Target, a DUF4160 domain-containing protein from Methylobacteriaceae: MGYARLPTVLRLGSLRVVIYPADHRPAHVHMIGDGNEAVFILGCPDGPIVLRENRGFAFATVRAIARDLAGHRAHLCESWRHIHG

Starting binder, a 122-residue nanobody: QVQLVESGGGLVQAGGSLRLSCAASGSIFSTHDMGWYRQAPGKQRELVAVIDTDGFPLYADSVEGRSTISSDNAKNTVYLQLSSLKPEDTAVYYCNAASSSARYGGGGEDYWGQGTQVTVSS

Predicted structure:
């Protein structure tokens, strides 16, 4: 049995925003694409977006991702809560 | 063409504070995101804090809650206030200006300062 779930909760251009069911607090997302990965803490509900880790993204890309994530934070925090309670 | 000059580094005891300044030789704050990066010996350069042209900041987890990035556009200067300093914060701190028109592809104009040493002793 088991229901396979796609962990992508949002797409930003060619990049996937991923919440894994097995991850733990604080609420965070994985940005995946172009052979790279970064982890951002969401700061739910009202805290700042924070860069936890960057593997391969250029600094300019990290900044752009963070700004776009902030624009989607309410949705992403809701998605985290739905998946992790 | 544009020069960035960092200042404010030095030797400080753990638990102390420093304010780093980065003066730009031209008016670039309306077109460039400003930021601070650091590199410890044997490590890759890492983001510390950046601020975009609209004033939106992004901090690294390692300094969140004890750092503040700000800019004074009239003086073409960006600041990084660090507090509760730890020996792990010891690094050369670099100022960066990156074109705000760069997006997910990277690229665009980048300027780097020469760096300022911050050394935190216990």
């Amino acid at each position: 049995m088991g229901y396979a779930r796609l962990p992508t909760v949002l797409r930003l251009g060619s990049l996937r925003v991923v919440i894994y069911p097995a991850d733990h607090r604080p609420a965070h997302v994985h940005m995946i694409g172009d052979g790279n990965e970064a982890v951002f803490i969401l700061g739910c509900p009202d805290g700042p977006i924070v860069l936890r880790e960057n593997r391969g993204f250029a600094f300019a890309t990290v900044r752009a991702i963070a700004r776009d994530l902030a624009g989607h934070r309410a949705h992403l925090c809701e998605s985290w809560r739905h998946i992790h309670g | 063409q544009v020069q960035l000059v960092e200042s404010g580094g030095g030797l400080v005891q753990a638990g102390g504070s420093l304010r780093l300044s980065c003066a730009a030789s031209g008016s670039i704050f309306s077109t460039h995101d400003m930021g601070w990066y650091r590199q410890a010996p044997g490590k890759q350069r890492e983001l510390v804090a950046v601020i975009d042209t609209d004033g939106f900041p992004l901090y690294a987890d390692s300094v969140e809650g004890r750092s503040t990035i700000s800019s004074d556009n009239a003086k073409n200067t960006v600041y990084l206030q660090l507090s509760s300093l730890k020996p792990e914060d010891t690094a050369v701190y670099y100022c960066n200006a990156a074109s705000s028109s760069a997006r997910y592809g990277g690229g665009g104009e980048d300027y780097w300062g020469q760096g300022t040493q911050v050394t935190v002793s216990s």

The site centres on a target helix running from F59 to A70, which presents small hydrophobic side chains alongside the charged R63, R67 and D68. Beside it lie strands and loops carrying L12, G13, L15, F40, I41 and P48 to R52. The nanobody starts with CDR2 spanning helix and strand, aspartates paired with both helix arginines, CDR3 reaching the target's L12 and L15, and framework aromatics against the target's F59.

Every structure and every verdict on binding here comes from computation, not experiment. Each design changes the parent, meaning the best binder so far, and is compared with it. Numbering runs sequentially along each chain rather than following an antibody scheme.

## Design 1

D54->F + L58->W, both in CDR2, is predicted to impair binding severely, and the variant cannot be placed reliably on the target. In the parent, D54 forms a salt bridge with the target's R67, while L58 nestles among the target's F40, I49, V50 and A66. Phenylalanine gives up the charge and tryptophan may be too bulky for that niche, but their effects cannot be separated.

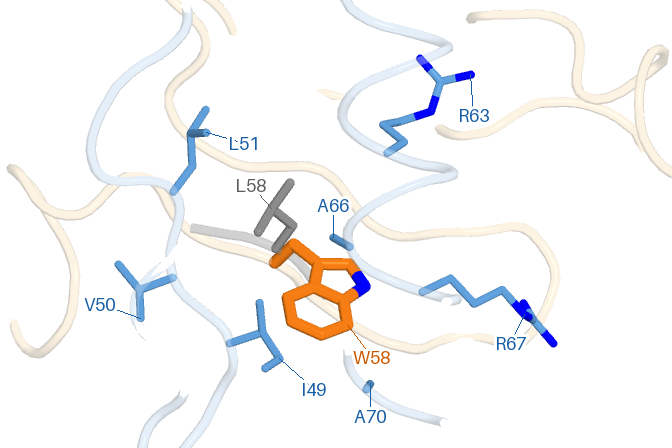
L58->W laid onto the parent's pose near target I49, V50, L51 and A66, with the old side chain gray, the new one orange and target residues blue. These views use one predicted model apiece and draw its polar contacts as dashes; only those that persist from model to model count as bonds in the text.

## Design 2

Y104->D in CDR3 outperforms the starting binder in silico and becomes the parent. The tyrosine lay against the target's L12, L15, A64 and I65 and hydrogen-bonded to its D68, whereas the aspartate makes no lasting contact. Binder R103 also comes close to the like-charged target R67, and binder F56 leaves target A66. These contacts do not explain the gain.

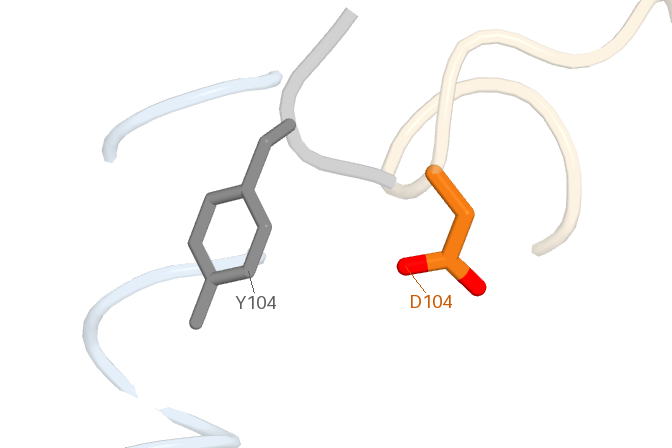
Y104->D, with the old binder laid onto the new pose and no target residue close enough to draw.

## Design 3

With L58->I in CDR2 + A98->L in CDR3, the binder is predicted to bind far more weakly. I58 keeps target A66 but loses F40 and I49 to L51, suggesting that a side chain branched near the backbone fits poorly. L98 settles against target A60 and R63. Binder D33 and N96 gain hydrogen bonds to that arginine, but salt bridges from binder D33 to target R63 and binder D61 to target R52 disappear. Either change could contribute.

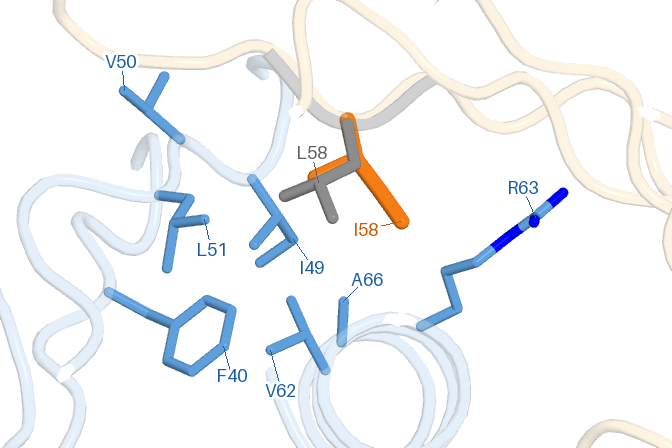
L58->I among target F40, I49, V50, L51 and A66.

## Design 4

R103->G in CDR3 leaves predicted binding about the same, so the parent stays. Glycine removes both the contact with target R67 and the proximity of like charges, while binder D61 loses its salt bridge to target R52. The arginine appears to offer little net benefit.

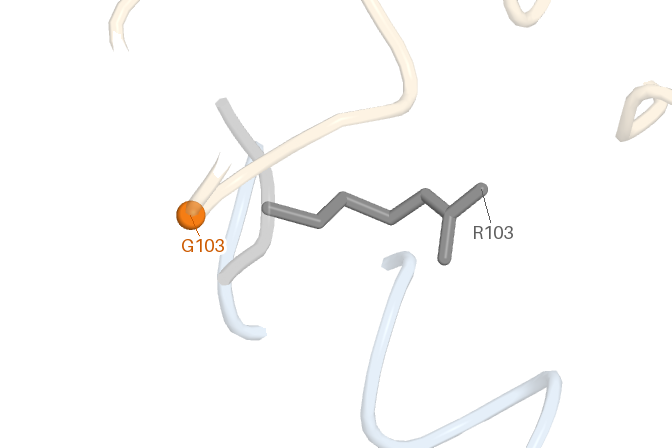
R103->G, with the old binder laid onto the new pose and no target residue within drawing range.

## Design 5

S99->Q + S101->P, both in CDR3, is predicted to improve binding, and the pair is carried forward. Q99 only grazes target R63, as the serine did. P101 rests on target A64, where the serine had no stable contact, and binder R103 no longer crowds target R67. Proline may suit this small hydrophobic surface and stiffen the loop, though neither change is tested alone.

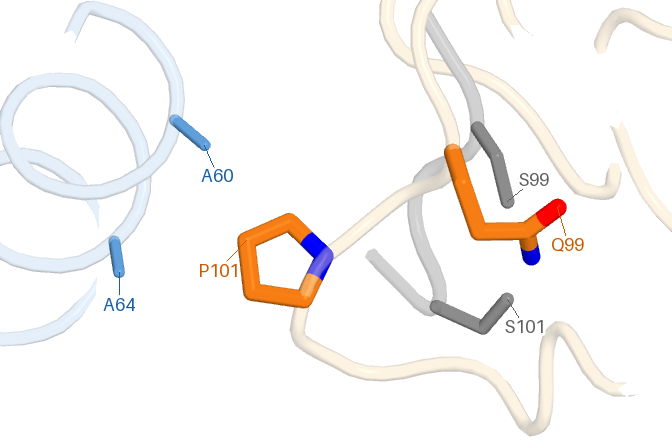
S99->Q + S101->P beside target A60 and A64.

## Design 6

D104->Y + G107->S in CDR3 underperforms the parent in silico. The restored tyrosine finds no lasting contact, and S107 merely brushes target A60. Elsewhere, binder D54 loses its salt bridge with target R67, and binder D61 leaves target R52. Replacing a flexible glycine may restrict the loop, but that remains an inference.

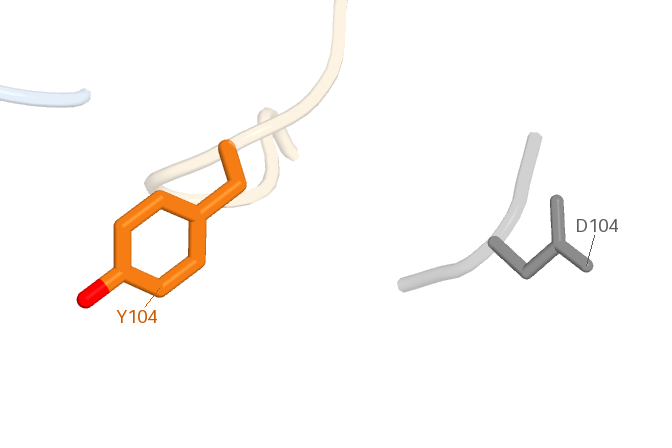
D104->Y, with the old binder laid onto the new pose and no target residue near enough to show.

## Design 7

Y59->G in CDR2 + P101->Q in CDR3 brings a large drop in predicted binding. Y59 touched target P48 and made backbone hydrogen bonds with target I49 and L51; glycine keeps only the L51 pairing. Q101 gives up the proline's seat on target A64 and just skims R67. New contacts from binder Y37 to target R63 and binder F56 to target R67 do not compensate. A looser CDR2 backbone and the lost proline contact are both plausible causes.

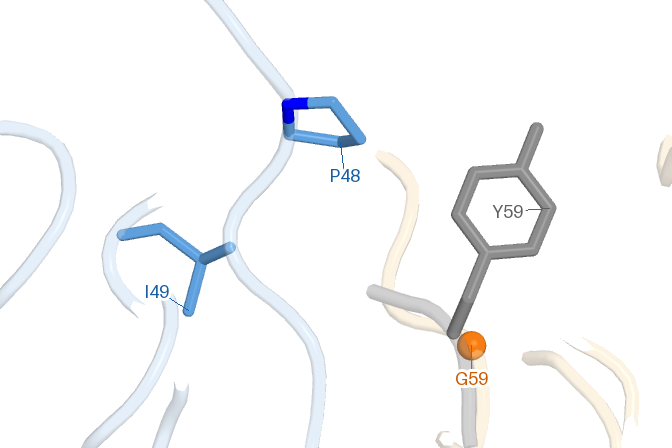
Y59->G next to target P48 and I49.

## Design 8

D104->Y + D110->S in CDR3 is predicted to bind more weakly than the parent. This time Y104 does engage, lying against target L12, L15, T61, A64 and I65 and hydrogen-bonding to D68. Position 110 stays off the target with either side chain. Despite other added contacts, binder L58 loses target F40, and binder Y59 loses target P48 and its backbone bond to I49. A well-seated tyrosine evidently does not guarantee a better prediction.

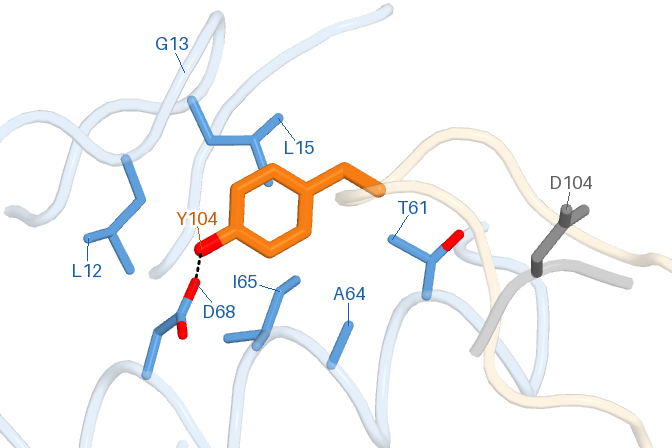
D104->Y among target L12, L15, T61, A64, I65 and D68, with the old binder laid onto the new pose.

## Design 9

G55->D in CDR2 makes no appreciable difference in silico and is not kept. Neither residue holds a contact with the target, so the added charge has no partner there.

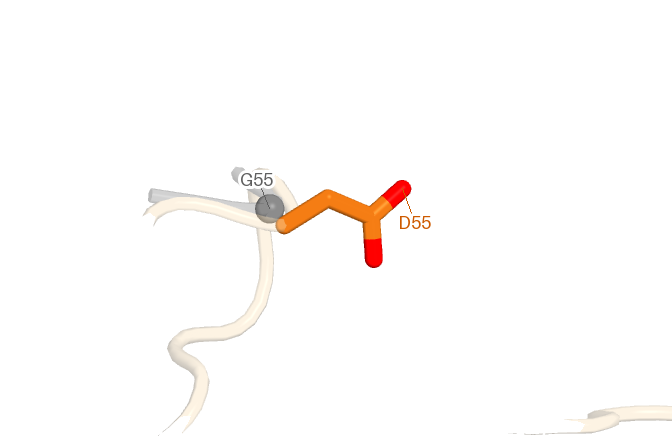
G55->D, with no target residue close enough to draw.

## Design 10

P57->I in CDR2 + D104->Y in CDR3 is predicted to bind more tightly and becomes the parent. P57 lightly touched target P48 and I49, while I57 has no persistent contact. Y104 covers target L12, L15, A64 and I65, with a hydrogen bond to D68 and another, involving backbone, to T61. Binder R45, L47 and F56 gain contacts with target F59, L51 and R67, respectively.

Binder Y59 loses target P48 and I49 just as in design 8, so that loss alone cannot explain the earlier result. The tyrosine's ring and hydroxyl suit a hydrophobic patch edged by aspartate, and removing the proline may let CDR2 adjust. Since the tyrosine's other pairings underperform, the credit belongs to the combination.

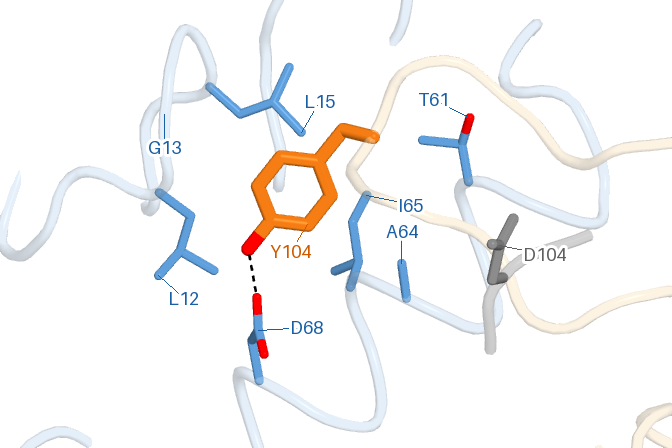
D104->Y against target L12, L15, T61, A64, I65 and D68, with the old binder laid onto the new pose.

## Design 11

L58->V in CDR2, on its own, is predicted to impair binding greatly. Leucine spans from target I49, V50 and L51 to A66 on the helix, but the shorter valine reaches only A66. Binder F56 picks up target I49, while binder L47 and D61 lose target F59 and I41. This isolates position 58: hydrophobicity is not enough, and leucine's reach and shape appear to matter.

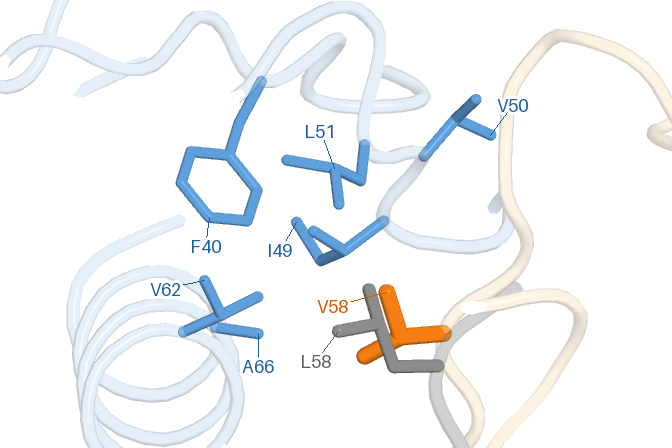
L58->V among target F40, I49, V50, L51 and A66.

## Design 12

D52->Y + L58->E in CDR2 underperforms by a wide margin in silico, with no dependable binding arrangement. Tyrosine removes the aspartate's salt bridge to target R67, and glutamate puts a charge where leucine met the hydrophobic target I49, V50, L51 and A66. Burying that charge is probably costly, although the tyrosine may add to the damage.

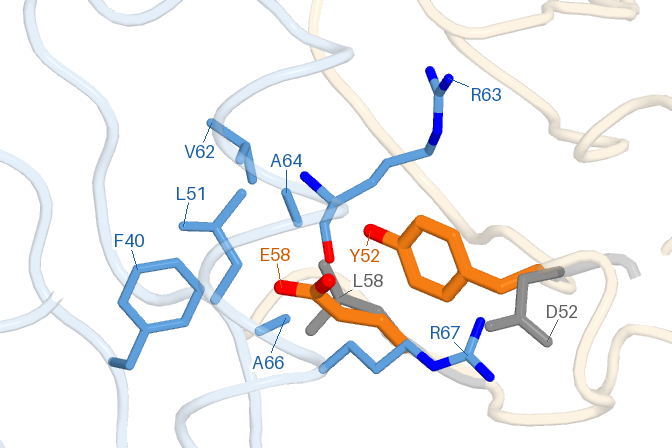
D52->Y + L58->E laid onto the parent's pose near target F40, L51, R63, A66 and R67.

## Design 13

For L58->A in CDR2 + P101->Y in CDR3, predicted binding is much weaker, and the complex is too uncertain to read contacts from. Alanine would leave the space between the target's strand and helix largely empty. Tyrosine puts a large ring where proline sat against target A60 and A64. Given the valine result, the alanine could be enough to explain the drop.

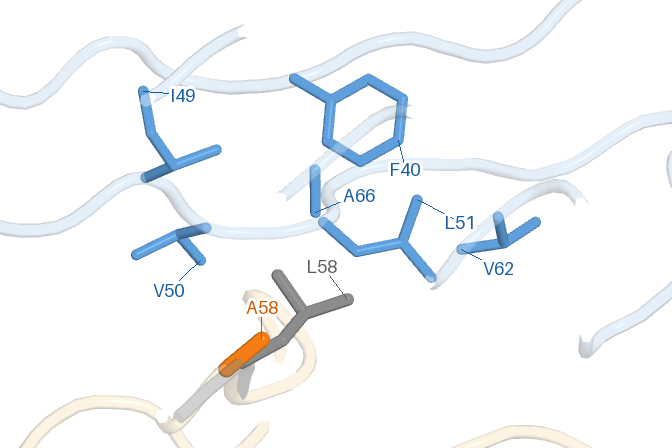
L58->A laid onto the parent's pose near target F40, I49, V50, L51 and A66.

## Design 14

D52->N in CDR2 + R103->E in CDR3 performs on a par with the parent in silico and is not adopted. Asparagine reduces the salt bridge with target R67 to a glancing contact. Position 103 grazes target A64 with either charge, and binder Y104 adds target G13. The salt bridge looks dispensable here, unless the charge reversal offsets its loss.

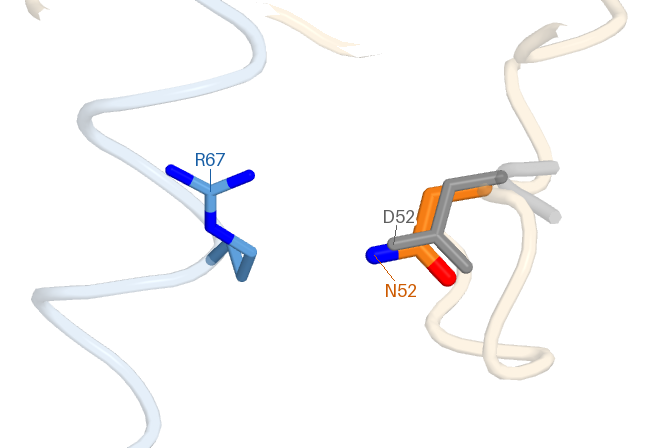
D52->N beside target R67.

## Design 15

F56->L + L58->V in CDR2 is predicted to bind far more weakly. L56 preserves the phenylalanine's contacts with target A66, R67 and A70, but V58 holds only target I49. Binder R45 and L47 both leave target F59, and new backbone bonds to target I49 and T61 bring no rescue. Valine alone already causes a large predicted loss, so this says little about L56.

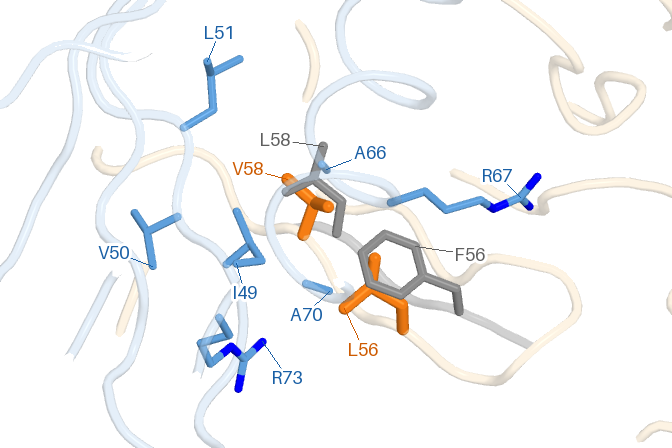
F56->L + L58->V near target I49, V50, L51, A66, R67 and A70.

## Design 16

G108->V in CDR3 has little effect on predicted binding, and the parent stands. Position 108 stays clear of the target before and after. Binder G105 gains a backbone hydrogen bond to target T61, with no evident benefit.

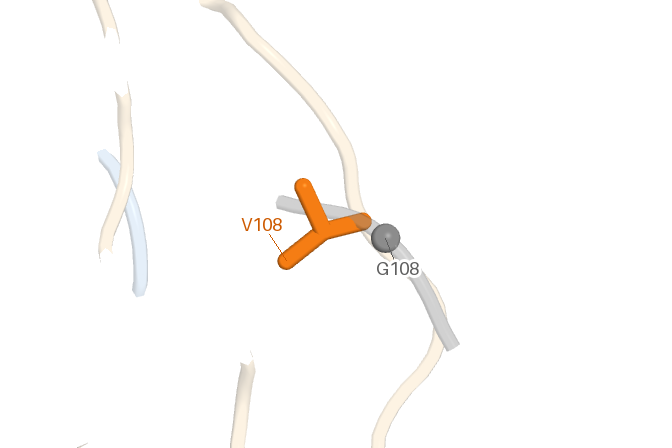
G108->V, with no target residue in range to be drawn.

## Design 17

G106->Y in CDR3 comes out level with the parent in silico and is left behind. Glycine skimmed target A60 and T61, and the ring only skims A60. Binder G105 again bonds to target T61, while binder P101 loses target A60. The extra bulk seems to find no pocket.

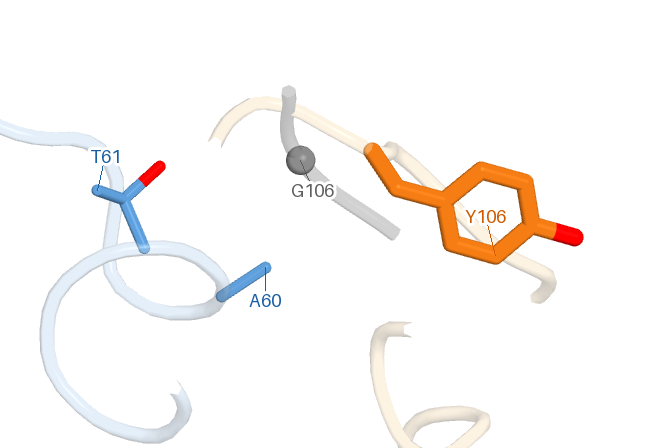
G106->Y beside target A60 and T61.

## Design 18

F56->Y + L58->I in CDR2 is predicted to impair binding sharply. Y56 hydrogen-bonds to the backbone of target I49 and keeps A70, but leaves A66 and R67. I58 meets target R63 and A66 instead of I49 to L51, and binder L47 loses target L51 and F59. As in design 3, isoleucine misses the strand despite matching leucine's size, which points to shape, though both designs carry a second change.

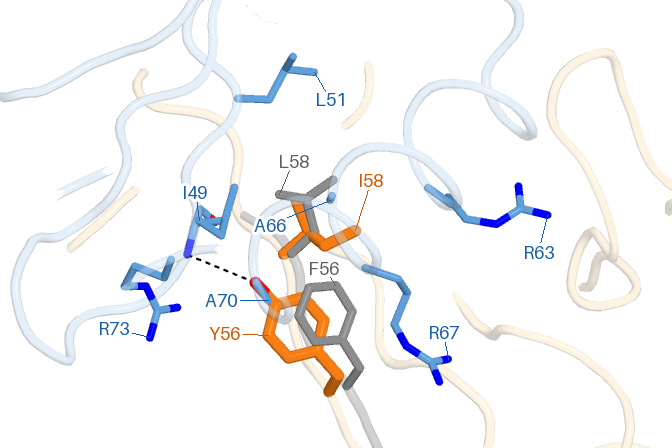
F56->Y + L58->I near target I49, L51, R63, A66, R67 and A70.

## Design 19

F56->Y in CDR2 + Q99->D in CDR3 underperforms the parent in silico. Y56 keeps target A66, R67 and A70 and adds a hydrogen bond to the A66 backbone. D99 loses the backbone hydrogen bond that Q99 made with target R63 and forms no salt bridge in return. Binder L58 also loses target I49. Either change may be responsible.

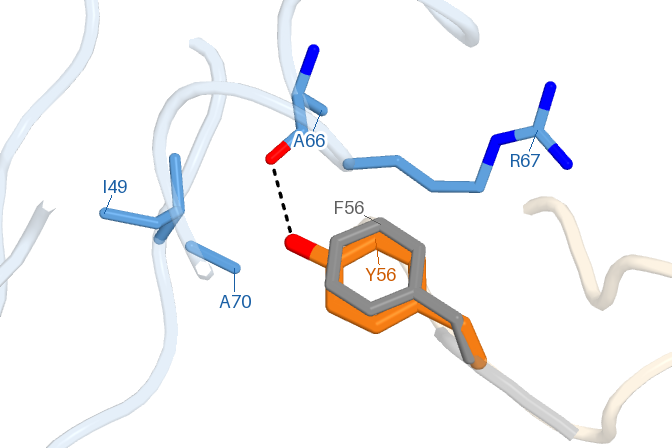
F56->Y near target I49, A66, R67 and A70.

## What the target wants

The best binder overall is design 10: QVQLVESGGGLVQAGGSLRLSCAASGSIFSTHDMGWYRQAPGKQRELVAVIDTDGFILYADSVEGRSTISSDNAKNTVYLQLSSLKPEDTAVYYCNAAQSPARYGGGGEDYWGQGTQVTVSS

It differs from the start by P57->I + S99->Q + S101->P, with Y104 removed and later restored. It is predicted to bind far more tightly than the starting nanobody, and its modelled interface is confident.

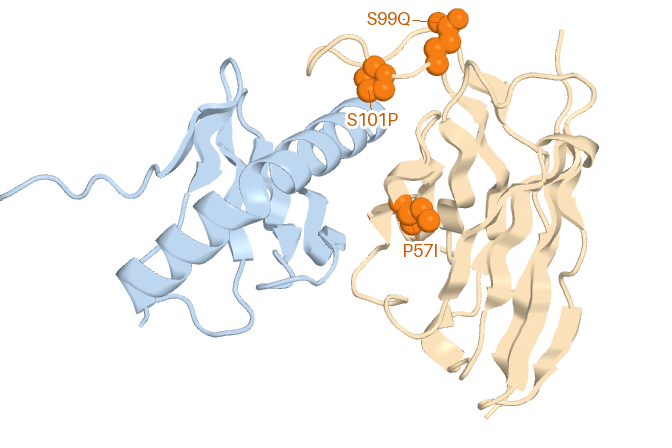
The final complex, with the target pale blue, the binder pale orange and side chains that differ from the start as orange spheres.

Above all, the predictions favor leucine at binder position 58, bridging target I49 to L51 and A66. Every design that replaces it fares far worse, whether the substitute is smaller, differently branched, aromatic or charged, though only valine is tested alone. Around it, they favor keeping binder F56 against target A66, R67 and A70, and the backbone pairing of binder Y59 and D61 with target L51.

In CDR3, the favored arrangement has Q99 by target R63, a compact P101 on target A60 and A64, and Y104 across the target's hydrophobic L12, L15 and I65 with a hydrogen bond to D68. That tyrosine depends on context and comes out ahead of aspartate only alongside I57.

The best model also keeps acidic binder D33 and D52 opposite target R63 and R67, and framework Y37, R45, L47 and W112 around target F59. Of these, only D52 is varied, and its charge may be optional. The changes tried at binder positions 55, 103, 106 and 108 offer no predicted gain. The predictions argue against adding bulk or hydrogen bonds at the expense of leucine's fit between the target's strand and helix.